Nanobody variants against a putative bacterial endonuclease

Target, a putative endonuclease from bacteria: MEKYYVYLLVSLMDNSWYIGYTSNLDERIIQHNSGRTITTSKKMPWEILYYEVSFTKQDAIAREKYLKSGMGRRYLKNRLKNQLDF

Starting nanobody, numbered sequentially along the chain: QVQLVEYGGGSVQAGGYLRLSCVASGSISSFTALGWYRQAPGKERELVASIQSNGKTNYADSVKGRFTISRDNAKNTVYLQMNSLKPEDTAVYYCAAFTLGPDRQRYWGQGTQVTVSS

All structures and effects described here come from computation, and none has been measured in the lab.

S50T/P102I is predicted to be harmless, about level with the starting design that serves as the baseline. In CDR2, Thr50 rests against target Pro45 as serine does. In CDR3, Pro102 lies against target Leu25, Asp26 and Ile29; isoleucine trades Ile29 for Tyr51 and, having the backbone NH that proline lacks, hydrogen-bonds to Asp26. Binder Lys56 and Asn58 lose their contacts with target Ser34 and Met44, respectively, which may offset any gain. The baseline stays.

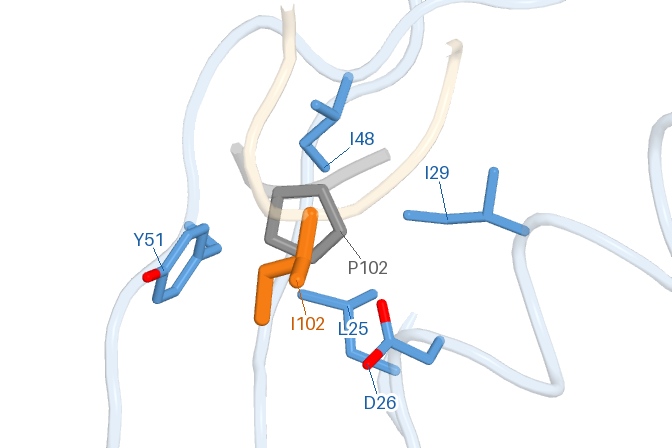
P102I near target Leu25, Asp26, Ile29 and Tyr51, with the old side chain gray, the new one orange and target residues blue. In every panel, a dashed line is a polar contact in that particular model; the text counts only contacts that most of the models share.

S50T/F98I/R106L is computed to be strongly unfavorable, with no reliable binding pose. In the baseline's CDR3, Phe98 touches target Leu12, while Arg106 forms a salt bridge with target Glu47 and leans on Phe86. Losing the ring or the charge could be responsible, but the changes cannot be separated here.

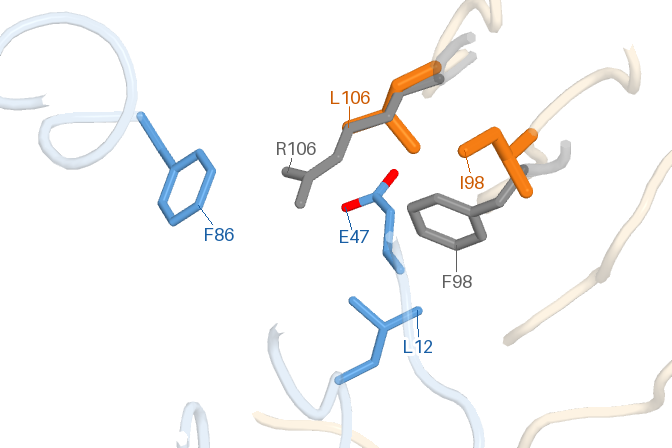
R106L and F98I overlaid on the earlier pose, with target Leu12, Glu47 and Phe86.

S50T alone is predicted to be harmless and is not adopted. The slightly larger threonine keeps the contact with target Pro45, although backbone hydrogen bonds from binder Lys56 to target Ser34 and from binder Leu100 to target Ile48 disappear. This tolerance points to F98I, R106L or both as the trouble in the previous variant.

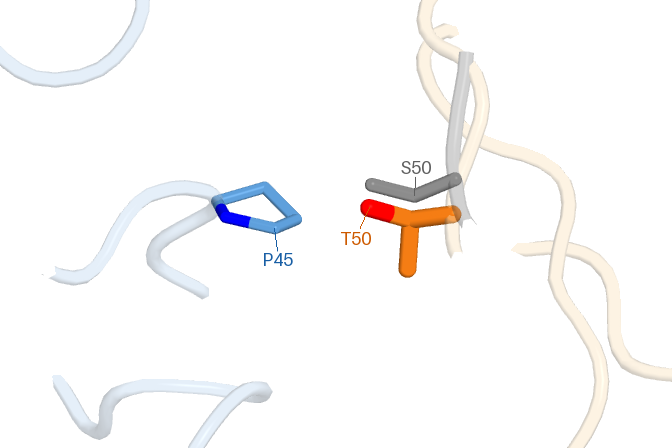
S50T beside target Pro45.

R104I is predicted to be very harmful, leaving the nanobody without a dependable placement. Arg104 in CDR3 forms a salt bridge with target Glu47, hydrogen-bonds to the backbone of Ile48 and touches Gln83. An isoleucine side chain can make neither polar interaction, and the starting design appears to depend on them.

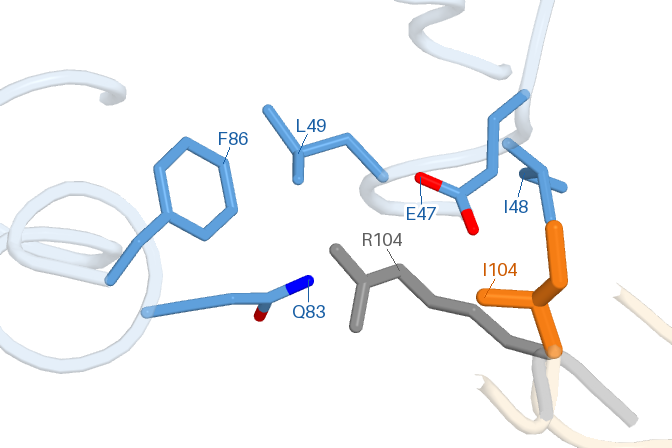
R104I overlaid on the earlier pose, with target Glu47, Ile48 and Gln83.

For Q52F/K56R/P102Y, the computed effect is strongly unfavorable, and no convincing complex forms. The baseline's CDR2 residues Gln52 and Lys56 hydrogen-bond to the backbone of target Asn33 and Ser34, respectively. Phenylalanine cannot keep the first bond, and tyrosine may crowd the helix that Pro102 lies against, but no single change can be blamed.

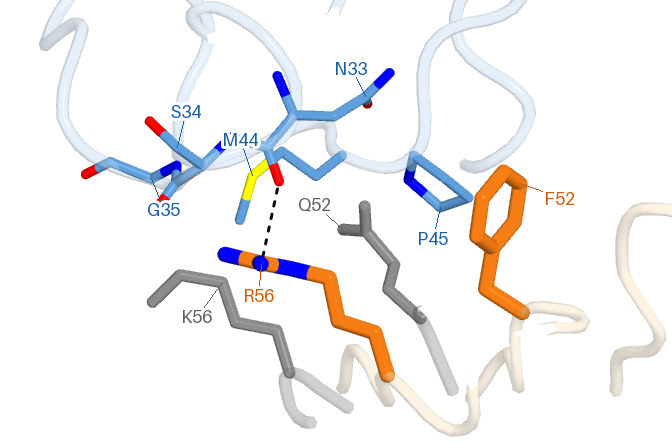
K56R and Q52F near target Asn33, Ser34, Met44 and Pro45.

Q52L/L100A/R104S is also predicted to be very harmful, with no trustworthy pose. It removes the side chain that bonds to target Asn33, trims Leu100 where it covers target Pro45 and Glu47, and gives up the Arg104 salt bridge. Given the R104I result, losing that arginine may be enough to explain it.

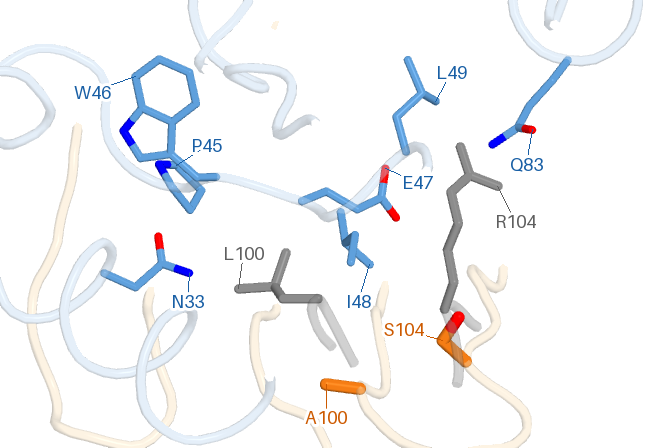
L100A and R104S overlaid on the earlier pose, with target Pro45, Glu47 and Ile48.

T99L/P102I is predicted to be helpful and becomes the baseline. Ile102 again meets target Leu25, Asp26 and Tyr51 and bonds to Asp26 through its backbone. Binder Asn58 gains a hydrogen bond to the backbone of target Lys42, while Gln52 and Lys56 lose theirs to Asn33 and Ser34. Neither threonine nor leucine at CDR3 position 99 touches the target consistently. Since P102I brings no gain alongside S50T, Leu99 may contribute by shaping the loop, though the contacts do not show this.

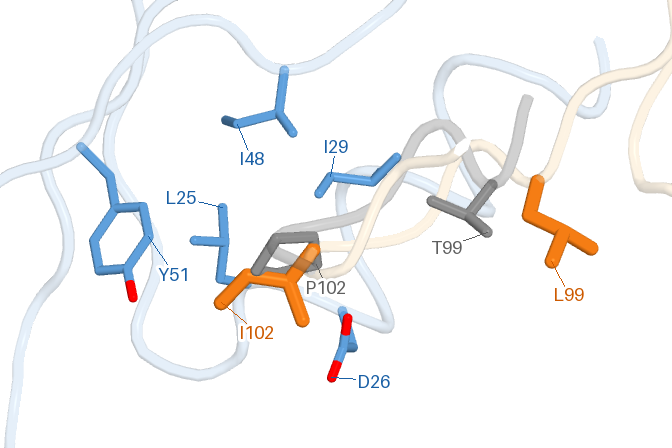
P102I and T99L, with target Leu25, Asp26, Ile29 and Tyr51.

K56R/L100A is computed to be unfavorable against this new baseline. Lys56 now lies along target Met44, whereas arginine only grazes Met44 and Ser41. Position 100 exchanges target Glu47 for Asn33. CDR1 residues Thr32 and Ala33 reach target Asn33 and Pro45, but binder Leu47 and Ser50 let go of Pro45 and the Asn58 bond to Lys42 is lost. The nanobody seems to shift into a poorer fit.

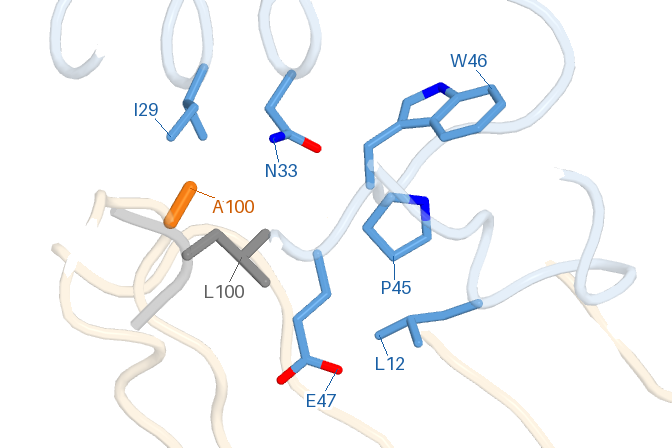
L100A near target Asn33, Pro45 and Glu47.

K56N/I102Y is predicted to be very harmful, and its binding mode is unresolved. Asparagine offers less chain than lysine to lay against target Met44, and tyrosine puts a large ring where isoleucine fits beside target Leu25, Asp26 and Tyr51. Either could account for the result.

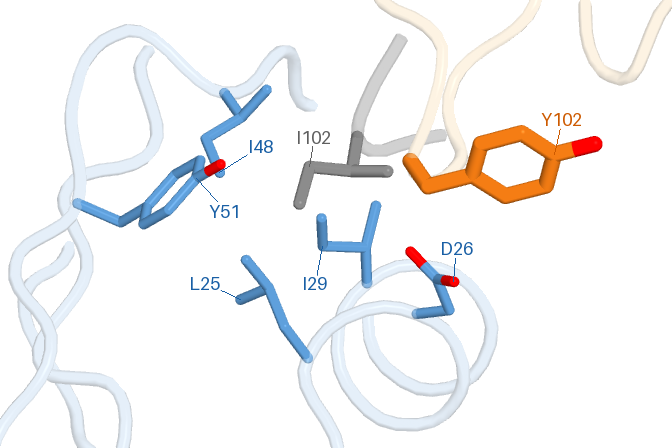
I102Y among target Leu25, Asp26, Ile29 and Tyr51.

Q52V/K56Y/L100A is predicted to be harmless but no better, so the baseline holds. Val52 and Tyr56 both contact target Met44, while Ala100 leaves Glu47 and merely brushes Ile29 and Asn33. CDR1 again reaches the target, and binder Ser50 bonds to the Met44 backbone. Against that, Asn58 loses its bond to target Lys42 and Arg104 its packing against Ile48. Leu100 thus looks dispensable, at least in this combination.

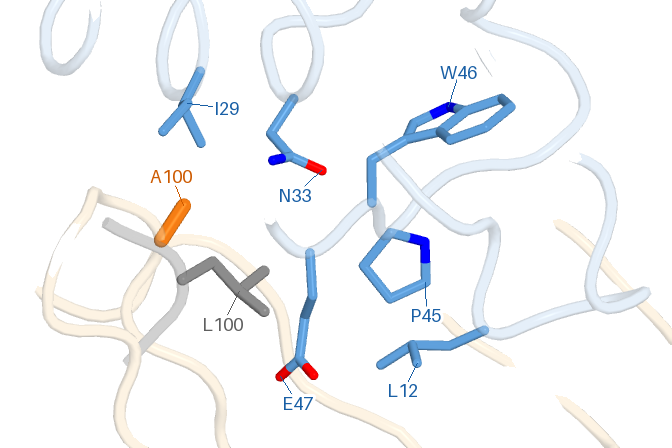
L100A with target Ile29, Asn33 and Glu47.

With S50H/R106T, the computed effect is strongly unfavorable and no settled pose emerges. Histidine brings a ring into the space where the small Ser50 meets target Pro45, and threonine cannot keep the Arg106 salt bridge to target Glu47. Crowding and loss of charge are both plausible causes.

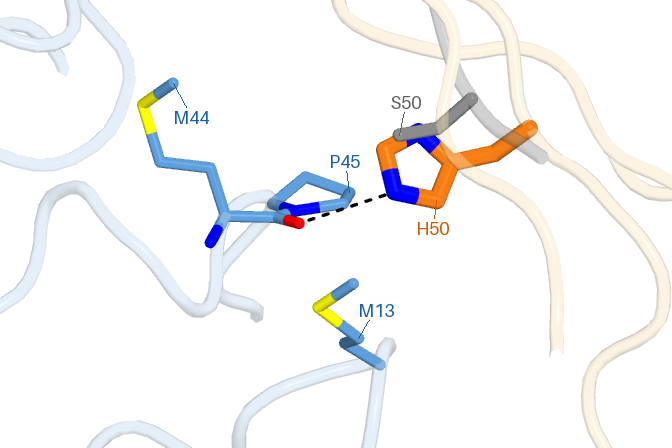
S50H near target Met13, Met44 and Pro45.

Q52R is predicted to be very harmful, yielding no credible complex. Gln52 in this baseline only skims target Asn33, Met44 and Pro45. The methionine and proline make this surface largely nonpolar, and a long, charged side chain probably finds too little room or no partner for its charge.

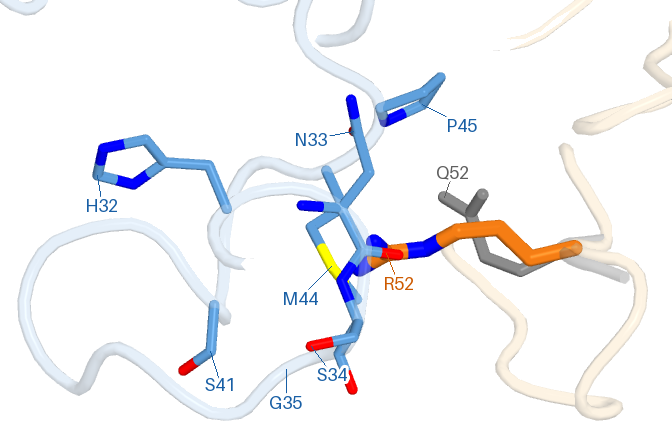
Q52R overlaid on the earlier pose, with target Asn33, Met44 and Pro45.

Q52M is computed to be strongly favorable and is carried forward. Methionine settles against target Asn33, Met44 and Pro45, where glutamine makes only glancing contact, and binder Ala33 also closes onto Pro45. This single change suggests that a flexible, unbranched, nonpolar chain suits the site. Nonpolar character may not be enough, since the variants carrying valine, leucine or phenylalanine here bring no gain, although each includes other changes.

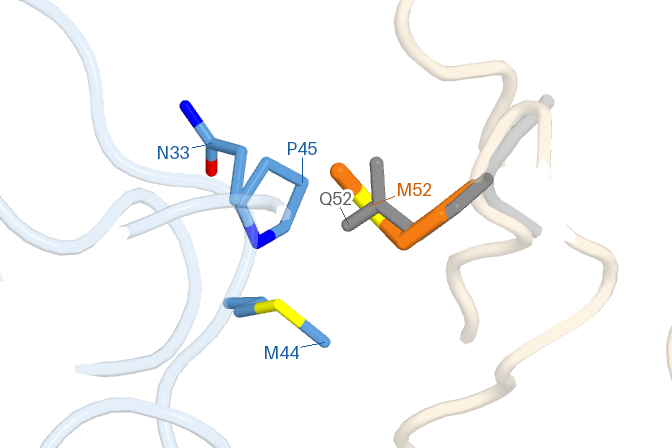
Q52M with target Asn33, Met44 and Pro45.

N54G/N58P/R104I is predicted to be helpful, and all of it enters the baseline. In CDR2, Gly54 gives up the asparagine's hydrogen bond to the backbone of target Ser34. Pro58 loses the bond to Lys42 but keeps Met13 and adds Met44, a fitting nonpolar match. Ile104 stays against target Glu47 and Ile48 without arginine's polar bonds, and binder Thr32 reaches target Asn33. R104I is very harmful in the starting design, so the packing added since may make the arginine expendable. Whether Ile104 helps or is merely tolerated remains open.

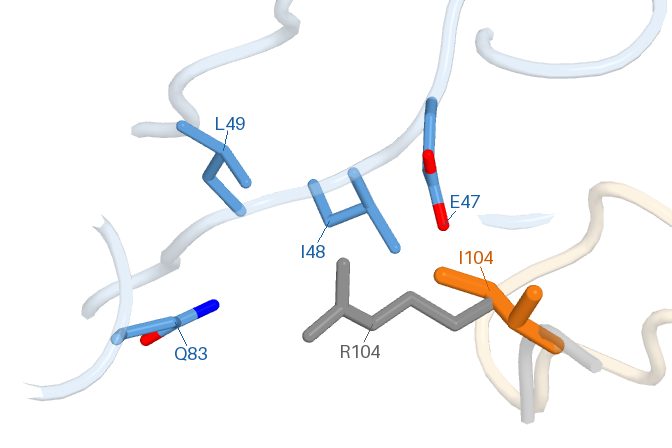
R104I beside target Glu47, Ile48 and Gln83.

S50I/I102Y is computed to be strongly unfavorable. Ile50 still touches target Pro45, and Tyr102 keeps Leu25 and the bond to Asp26 but loses Tyr51. Binder Ala33 and framework Leu47 come away from Pro45, and Leu47 also leaves target Leu12. Added bulk at one or both positions probably props the interface open.

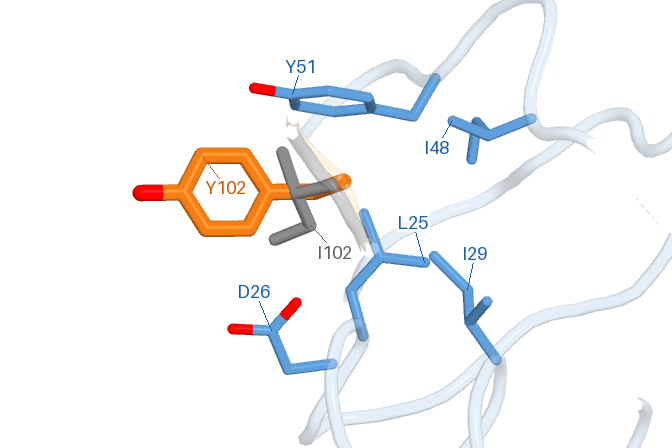
I102Y near target Leu25, Asp26 and Tyr51.

T32W is predicted to be very harmful, with no reliable pose. Thr32 in CDR1 sits against target Asn33, and the much larger tryptophan likely has no room beside that helix.

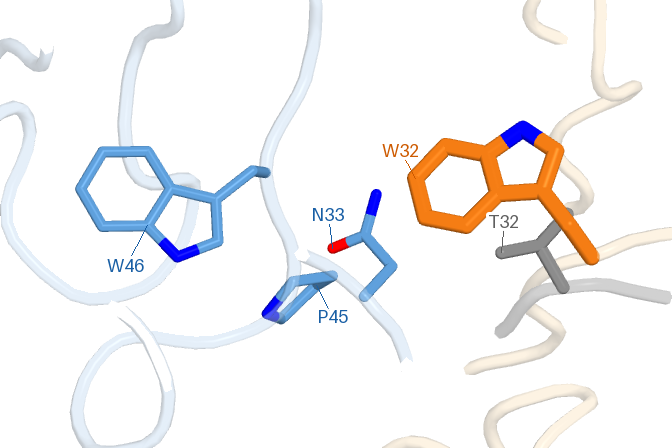
T32W near target Asn33, Pro45 and Trp46.

The best design overall carries Q52M/N54G/N58P/T99L/P102I/R104I. It is computed to be far more favorable than the start, with a confidently modelled interface.

Final nanobody: QVQLVEYGGGSVQAGGYLRLSCVASGSISSFTALGWYRQAPGKERELVASIMSGGKTPYADSVKGRFTISRDNAKNTVYLQMNSLKPEDTAVYYCAAFLLGIDIQRYWGQGTQVTVSS

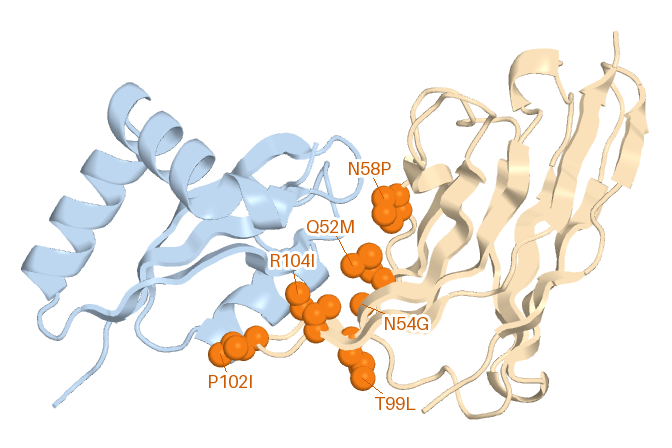
The final complex, with the target pale blue, the nanobody pale orange and side chains that differ from the start as orange spheres.

The predictions favor close, mostly nonpolar packing over the target's loop residues Leu12, Met13, Met44 and Pro45. Binder Met52 has the clearest support, with Ala33, Leu47, Pro58, Phe98 and the chain of Lys56 covering the rest of this patch. Position 50 appears to need a small residue such as serine or threonine, and Thr32 fits beside target Asn33.

In CDR3, the predictions favor Ile102, introduced together with Leu99, for its packing against target Leu25 and Tyr51 and its backbone bond to Asp26. They also favor keeping a positive charge at target Glu47. Arg106 supplies it in the best design, and both variants that replace it fare far worse, though each has other changes. Isoleucine at 104 is accepted only in the improved interface.

The changes to avoid are arginine at binder position 52, tryptophan at 32, and loss of Arg104 while the rest of the interface is unimproved. Tyrosine at 102 and histidine or isoleucine at 50 also look risky, although the predictions for these come only from combined changes.